The binder covers a stretch of β-strands and adjoining loops on a bacterial DUF2914 domain-containing protein. This surface presents aromatic and aliphatic side chains, exposed backbone groups and a scattering of charged residues.

The target sequence is: MVLIPGFLGTARSQAFGEEPASFSPSIEKAVMCETMTGFLPQNASLVFSISIGKVVCFTSFNQVPREMLVYHAWYRKDQLSTKRKLVLKPPQWAAFTEIQLRETDKGPWRVEVTDDNGNILKILRFSITD

The starting design, a 77-residue minibinder, is: MKDYAKLFEALYAILDDDDDDDVVNSPGMGYDEKTGKWLFLFQFDSRVSEKKRKKYEREIRKIAKKYPDVEVIFYVD

Predicted starting complex, target first:
Amino acid sequence: MVLIPGFLGTARSQAFGEEPASFSPSIEKAVMCETMTGFLPQNASLVFSISIGKVVCFTSFNQVPREMLVYHAWYRKDQLSTKRKLVLKPPQWAAFTEIQLRETDKGPWRVEVTDDNGNILKILRFSITD
Amino acid sequence: MKDYAKLFEALYAILDDDDDDDVVNSPGMGYDEKTGKWLFLFQFDSRVSEKKRKKYEREIRKIAKKYPDVEVIFYVD
């Protein structure tokens, strides 16, 4: 126990219990979409035709405290398909990942957005159909 | 950010080689308040050879240097 001498001498706030490593960035926007034009997601949806050939996951983050890693983990039918590393830079960052669609890619999907400890920040569920 | 959207597209198009699908896996963008510059980050897939990566970096930097308020950053997965 660190006893502060009864004062609100908050210069101690930089000290111990406020470890920056425990902060996660906040998600500003997270969508599944058909394509990107520059850094603008196009045709956001929850259901995509296999015929469009690709699907994109766009995420933007606020309150990025330092250069850090997050991930887009793409799952099909609850099985990991691919996991993409995102390097975030402070104080705000946007990044996207995508998959190319094959005929076998129909069905339920999700993208889990996680930090580098595996904590889930967001889940985006979608499906691929005819 | 219309001007930056077109610049990003031009830089990203350099990576669109018929022989090398998925050259960059997670493009990123942000504003660096300390330098006043917009950052474009290109993270090369680990399967891209060093020779091709350096070629793309050189080509992208050649265009990006015309924009003093933009910085391009290259990482490898």

At the outset, the binder's first helix rests against target T37, G38, F39 and F96. Its first strand forms backbone hydrogen bonds with target A94 and F96, while its second and third strands cover target V87, K89 and W93. All structures and binding outcomes described here are computed, not measured. Each round makes one or more substitutions in the best design so far.

Round 1 substitutes Y to R at position 75, in the third strand, and in silico the affinity declines relative to the starting design. The tyrosine lies against target V87 and hydrogen-bonds to target E67 and K89. Arginine keeps the V87 contact and forms a salt bridge with E67, but loses K89. The new charge pair apparently cannot replace the phenolic side chain.

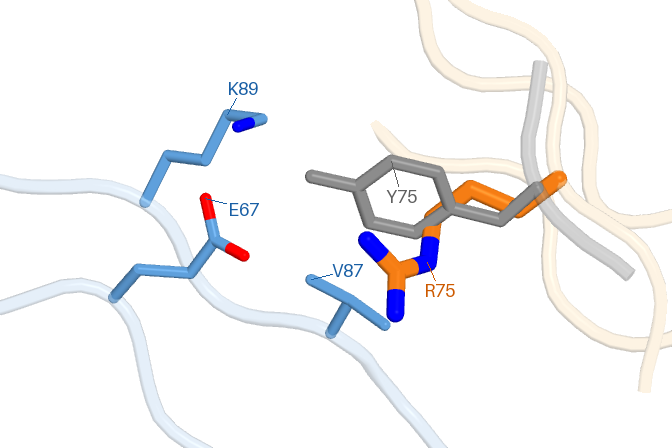
Y to R at position 75 is shown with target E67, V87 and K89, the old side chain in gray, the new in orange and the target residues in blue. Each close-up shows one of several predicted models, with close polar atoms joined by dashes; a bond that most other predictions lack is treated as absent in the text.

In round 2, incorporating S to P at position 26, I to L at position 73 and D to P at position 77 is predicted to reduce affinity. In the first strand, P26 meets target F96 but gives up serine's hydrogen bond to the target K85 backbone, and binder P27 loses its backbone bond to F96. Consecutive prolines may distort the strand pairing, although no substitution is isolated. Binder L73 still touches target K89, and P77 makes no lasting contact.

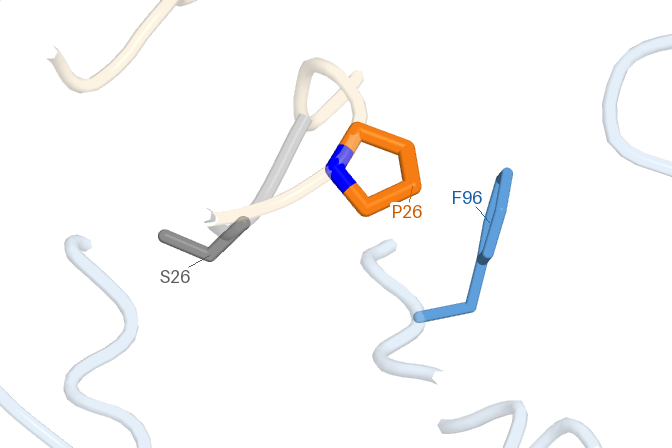
S to P at position 26 is shown with target F96, the old binder superposed on the new pose.

In round 3, Y to F at position 75 is predicted to weaken binding. The ring stays on target V87, but without the hydroxyl the hydrogen bonds to target E67 and K89 disappear. A new salt bridge from binder D77 to target K85 does not compensate, suggesting that tyrosine's polar tip is useful here.

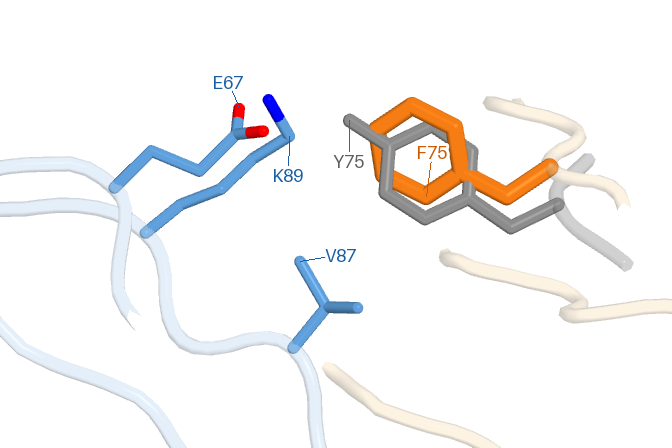
Y to F at position 75 is shown with target E67, V87 and K89.

The round 4 variant, M to Q at position 29, is expected to bind more strongly than the starting design. Both first-strand residues lie against target F39 and pair with the backbone of target A94. Elsewhere, binder F40 gains contact with F39, while binder Q43 loses its hydrogen bond to target K85. Fuller coverage of F39 may help, though the contacts do not settle the cause. Q29 is carried forward.

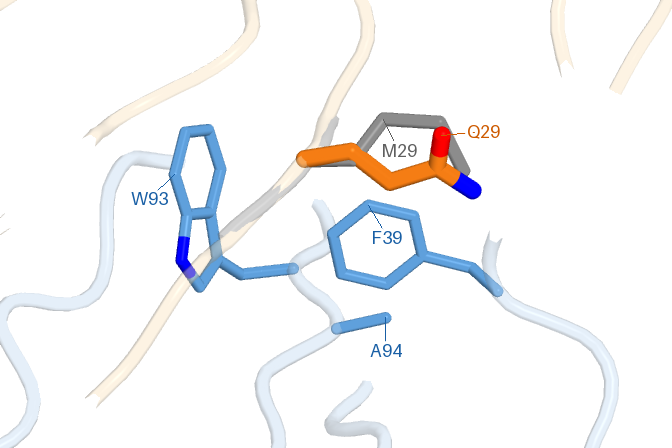
M to Q at position 29 is shown with target F39, W93 and A94.

Round 5 places S to Y at position 26, G to N at position 30 and Q to M at position 43 on the binder; predicted affinity decreases sharply relative to the best design so far. The complex cannot be modelled reliably. A tyrosine may be too bulky for serine's place beside target K85 and L86, but any of the three could be responsible.

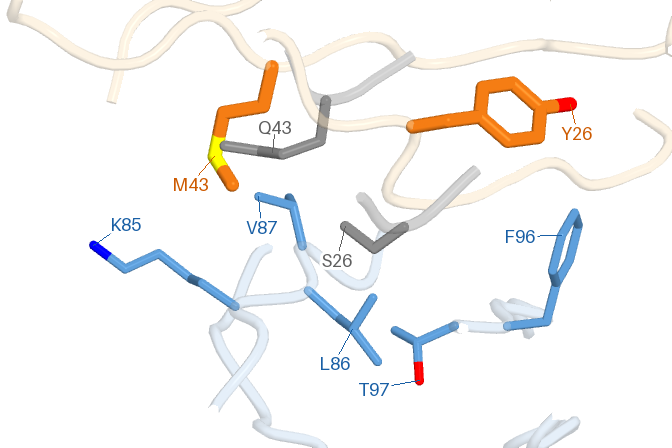
S to Y at position 26 and Q to M at position 43 are shown with target K85, L86, V87, F96 and T97.

Round 6 substitutes Q to V at position 29, and the computed affinity declines steeply. Valine preserves the contacts with target F39 and A94, yet binder F40 leaves F39 and binder D45 loses a salt bridge to target R84. The longer methionine and glutamine both fare better, so a short, β-branched side chain may seat this strand less well.

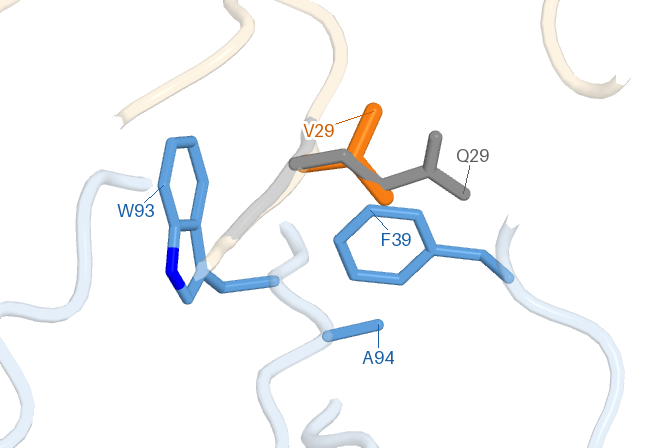
Q to V at position 29 is shown with target F39, W93 and A94.

In round 7, incorporating D to N at position 22, F to L at position 40 and V to R at position 76 is predicted to reduce affinity greatly. Neutralizing binder loop residue D22 removes its salt bridge with target R84, which also loses its bonds to binder N25 and D45. In the second strand, the smaller leucine scarcely reaches target F39, while position 76 stays off the interface. Both lost charge pairing and lost aromatic packing could contribute.

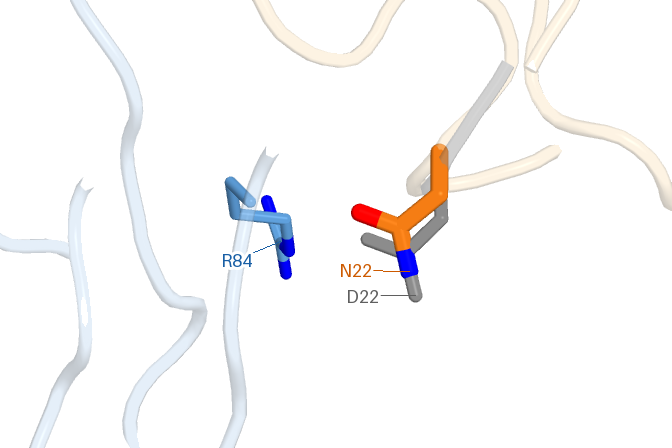
D to N at position 22 is shown with target R84.

In round 8, F to V at position 8 is predicted to weaken binding severely. From the first helix, phenylalanine spans target G38, F39 and F96, whereas valine only grazes G38. Neighbouring binder E9 also loses its hydrogen bond to the G38 backbone. The large ring probably anchors the helix on this aromatic patch.

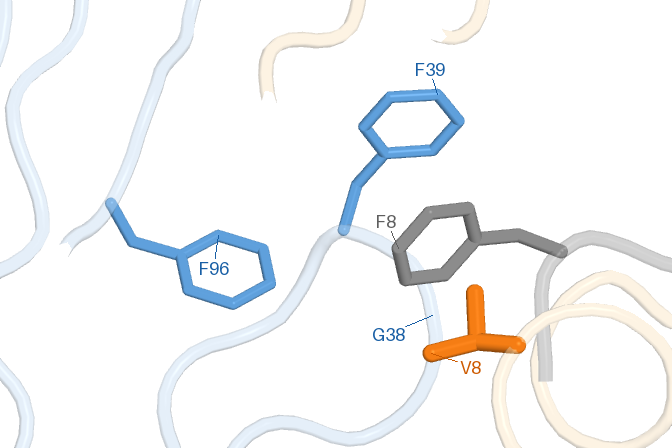
F to V at position 8 is shown with target G38, F39 and F96.

The round 9 variant, N to E at position 25, is expected to bind on par with the best design so far. Asparagine, in the first strand, lies along target R84 and hydrogen-bonds to it. Despite its complementary charge, glutamate bonds to the target K85 backbone instead. The trade appears roughly even, and N25 stays.

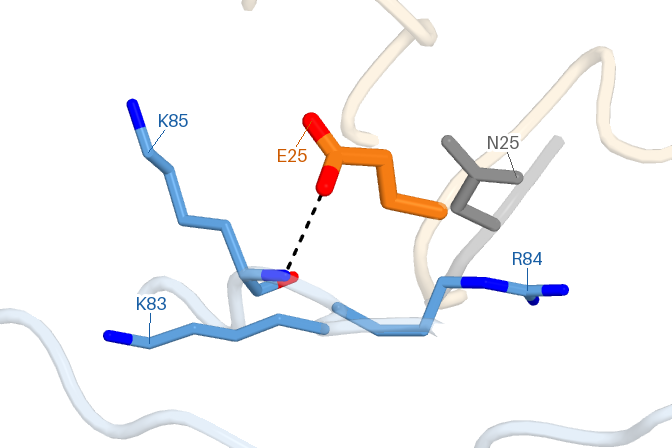
N to E at position 25 is shown with target K83, R84 and K85.

Round 10 places E to R at position 9 on the first helix; predicted affinity decreases. Glutamate rests on target T37 and hydrogen-bonds to the target G38 backbone, while arginine merely brushes T37. A carboxylate can accept a bond from a backbone amide and arginine's side chain cannot, which may explain the loss.

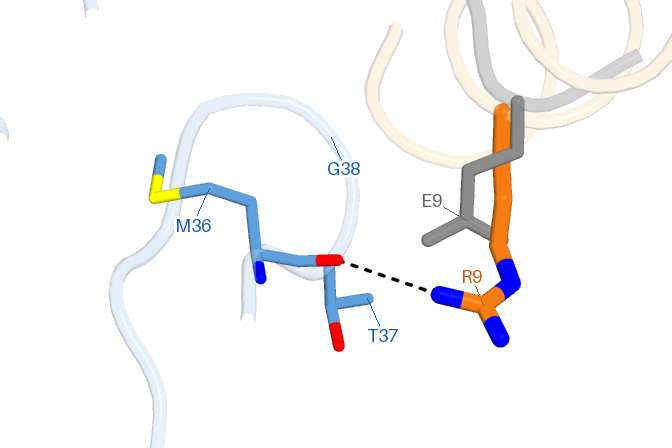
E to R at position 9 is shown with target M36, T37 and G38.

Round 11 substitutes V to I at position 76, and in silico the affinity is about level with the best design so far. Neither third-strand side chain engages the target steadily. A salt bridge appears between binder D77 and target K85 without evident benefit, and valine is retained.

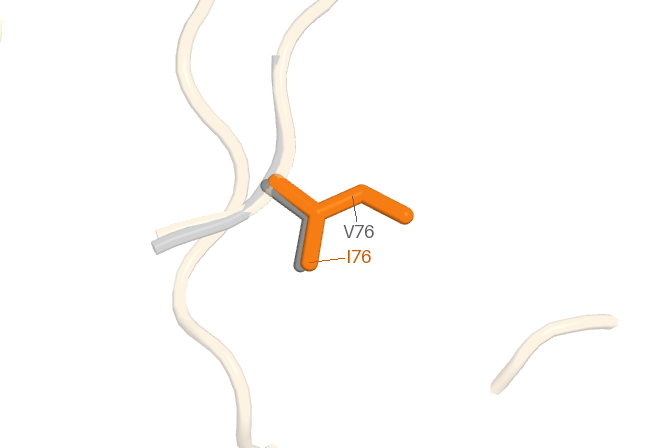
V to I at position 76 is shown, with no target residue near enough to draw.

In round 12, incorporating D to I at position 21, S to T at position 26 and Y to D at position 75 is predicted to reduce affinity markedly. Binder loop residue 21 has little contact in either form. Threonine keeps serine's contacts and adds target T97. Aspartate loses tyrosine's bonds to target E67 and K89 and most of its contact with target V87, from which binder L41 also withdraws. Given rounds 1 and 3, a short acid near E67 is the likeliest cause, though it is not tested alone.

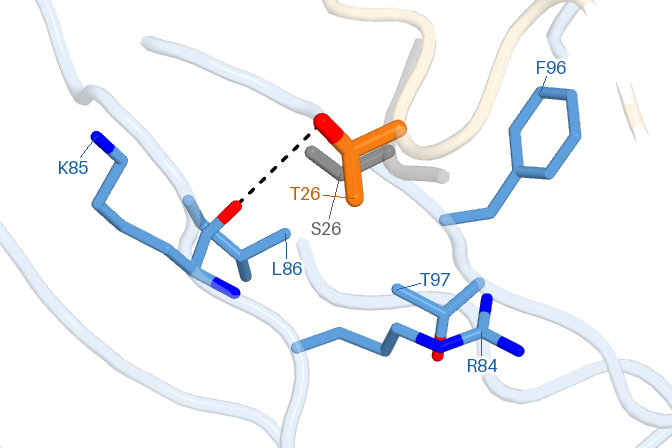
S to T at position 26 is shown with target R84, K85, L86, F96 and T97.

In round 13, L to I at position 41 is predicted to weaken binding greatly. Leucine reaches from the second strand to target V87 and W93, but the isoleucine variant has no dependable binding mode. Branching nearer the backbone may fit poorly in this design, although there are no reliable contacts to confirm it.

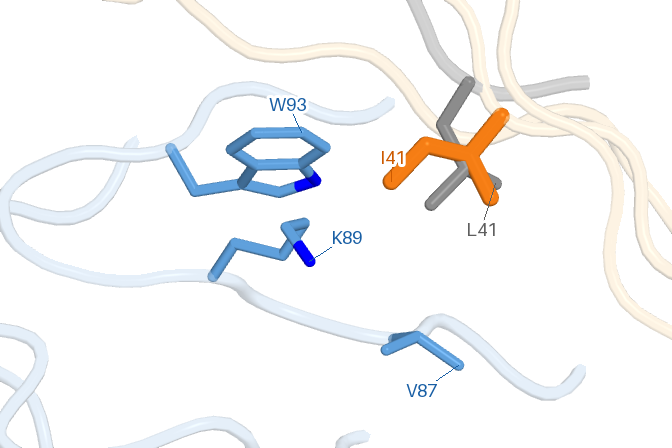
L to I at position 41 is shown with target V87, K89 and W93.

The round 14 variant, with A to I at position 5, F to I at position 8 and D to T at position 45, is expected to bind far more weakly than the best design so far. Binder I5 only skims target T37 and L40, and binder T45, in a loop, gives up the salt bridge to target R84. Binder I8 touches target G38 and F39 but misses F96. This echoes round 8, though the other substitutions may share the cost.

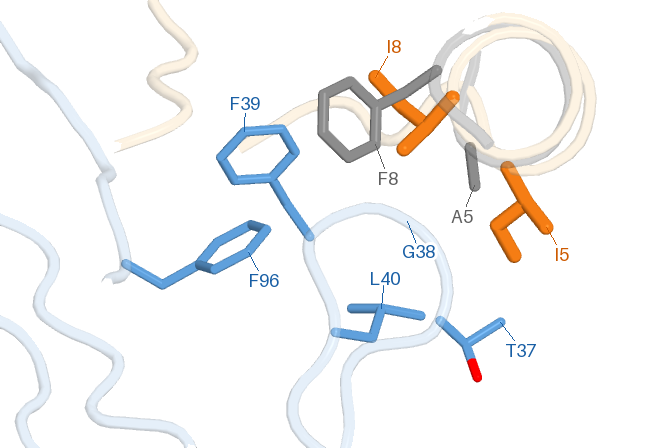
F to I at position 8 and A to I at position 5 are shown with target T37, G38, F39, L40 and F96.

Round 15 places S to T at position 26, P to F at position 27 and Q to I at position 43 on the binder; predicted affinity increases over the best design so far. Threonine retains the contacts with target K85 and L86 and, being a methyl group larger, also reaches target T97. Phenylalanine preserves the backbone bond to target F96 while offering it an aromatic partner. Isoleucine, in the second strand, settles against K85, which glutamine hardly touches.

Elsewhere, binder Y12 gains hydrogen bonds to target K54 and E98, while binder D45 and Y75 lose their links to target R84 and K89, respectively. Added nonpolar packing plausibly drives the gain, but no single substitution can be credited. All three are carried forward.

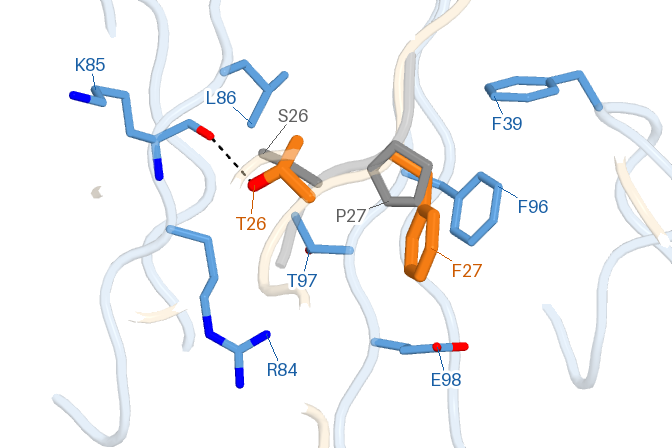
S to T at position 26 and P to F at position 27 are shown with target F39, R84, K85, L86, F96, T97 and E98.

Round 16 substitutes L to M at position 41, Y to H at position 75 and D to N at position 77, and the computed affinity is on par with the best design so far. Methionine adds contact with target K89. Histidine stays on target V87 but loses the bond to target E67, while asparagine bonds to the backbone of target K83 and K85. These gains and losses may cancel, and the set is not kept.

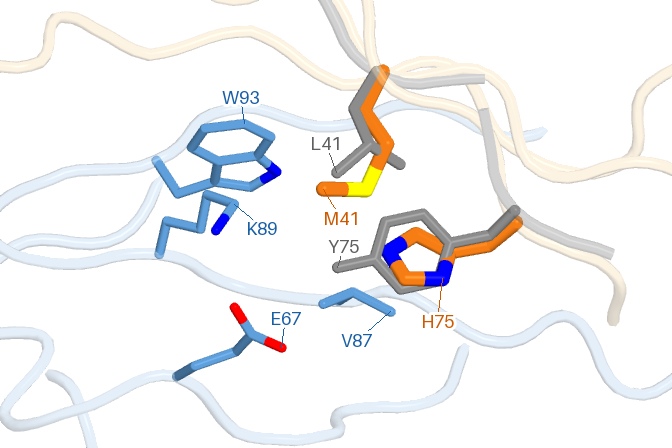
L to M at position 41 and Y to H at position 75 are shown with target E67, V87, K89 and W93.

In round 17, L to M at position 41 alone is predicted to leave binding essentially unchanged. The flexible methionine covers target V87 and W93 and extends to K89. Leucine seems to supply enough hydrophobic contact already, and it remains.

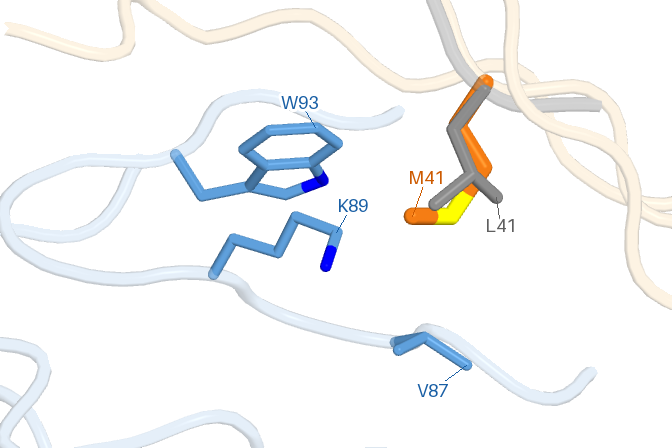
L to M at position 41 is shown with target V87, K89 and W93.

The round 18 variant, L to I at position 41, is expected to bind about as well as the best design so far, and is not adopted. Isoleucine now sits against target V87, K89 and W93. The contrast with round 13 suggests that the substitutions at binder positions 26, 27 and 43 make this site more tolerant.

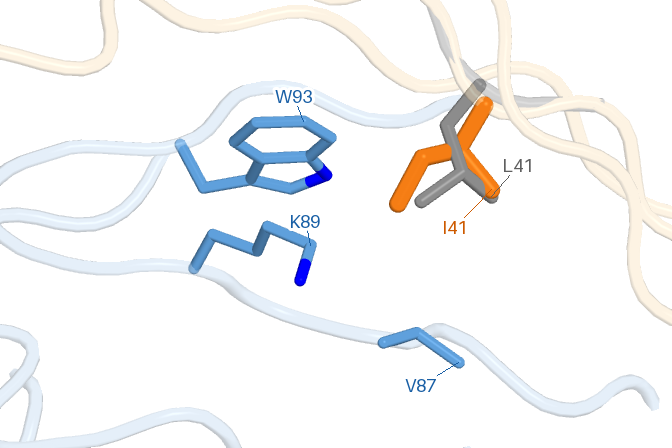
L to I at position 41 is shown with target V87, K89 and W93.

The best design overall is that of round 15, combining T26, F27, Q29 and I43. It is predicted to bind far better than the starting design, and its interface is modelled with confidence.

Its sequence is: MKDYAKLFEALYAILDDDDDDDVVNTFGQGYDEKTGKWLFLFIFDSRVSEKKRKKYEREIRKIAKKYPDVEVIFYVD

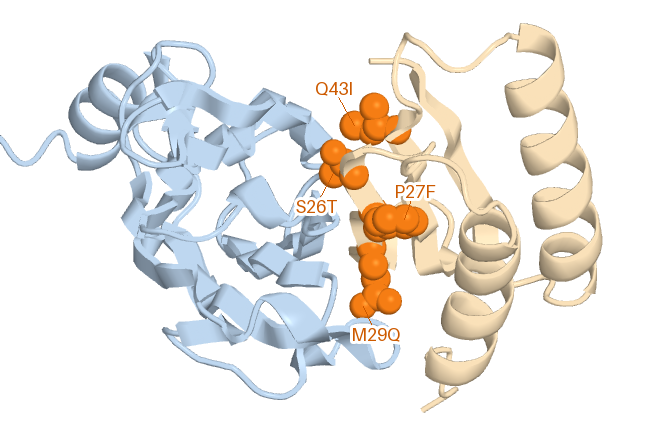
The whole final complex is shown with the target in pale blue, the binder in pale orange and the side chains that differ from the start as orange spheres.

Against this target, the predictions favor a binder whose first strand pairs with the backbone of target A94 and F96, with close packing on either side. Along that strand they prefer glutamine at position 29 to methionine and especially to valine, and they favor T26 and F27 as a set with I43 on the next strand. On the helix, they favor a large aromatic residue at position 8 to cover target F39 and F96, and a hydrogen-bond acceptor such as glutamate at position 9 for the target G38 backbone. Position 41 suits a hydrophobic side chain over target V87 and W93, with leucine the safest choice. Position 75 suits tyrosine, which combines packing on V87 with a bond to target E67.

The predictions disfavor smaller aliphatic residues at position 8, arginine at position 9, and arginine or phenylalanine at position 75. Proline or tyrosine at position 26, aspartate at position 75 and the loss of binder D22 or F40 are also suspect, although each is seen only in combination. Extra salt bridges, as at positions 75 and 77, bring no evident predicted gain, so they are a poor trade for the packing and hydrogen bonds that appear to carry this interface.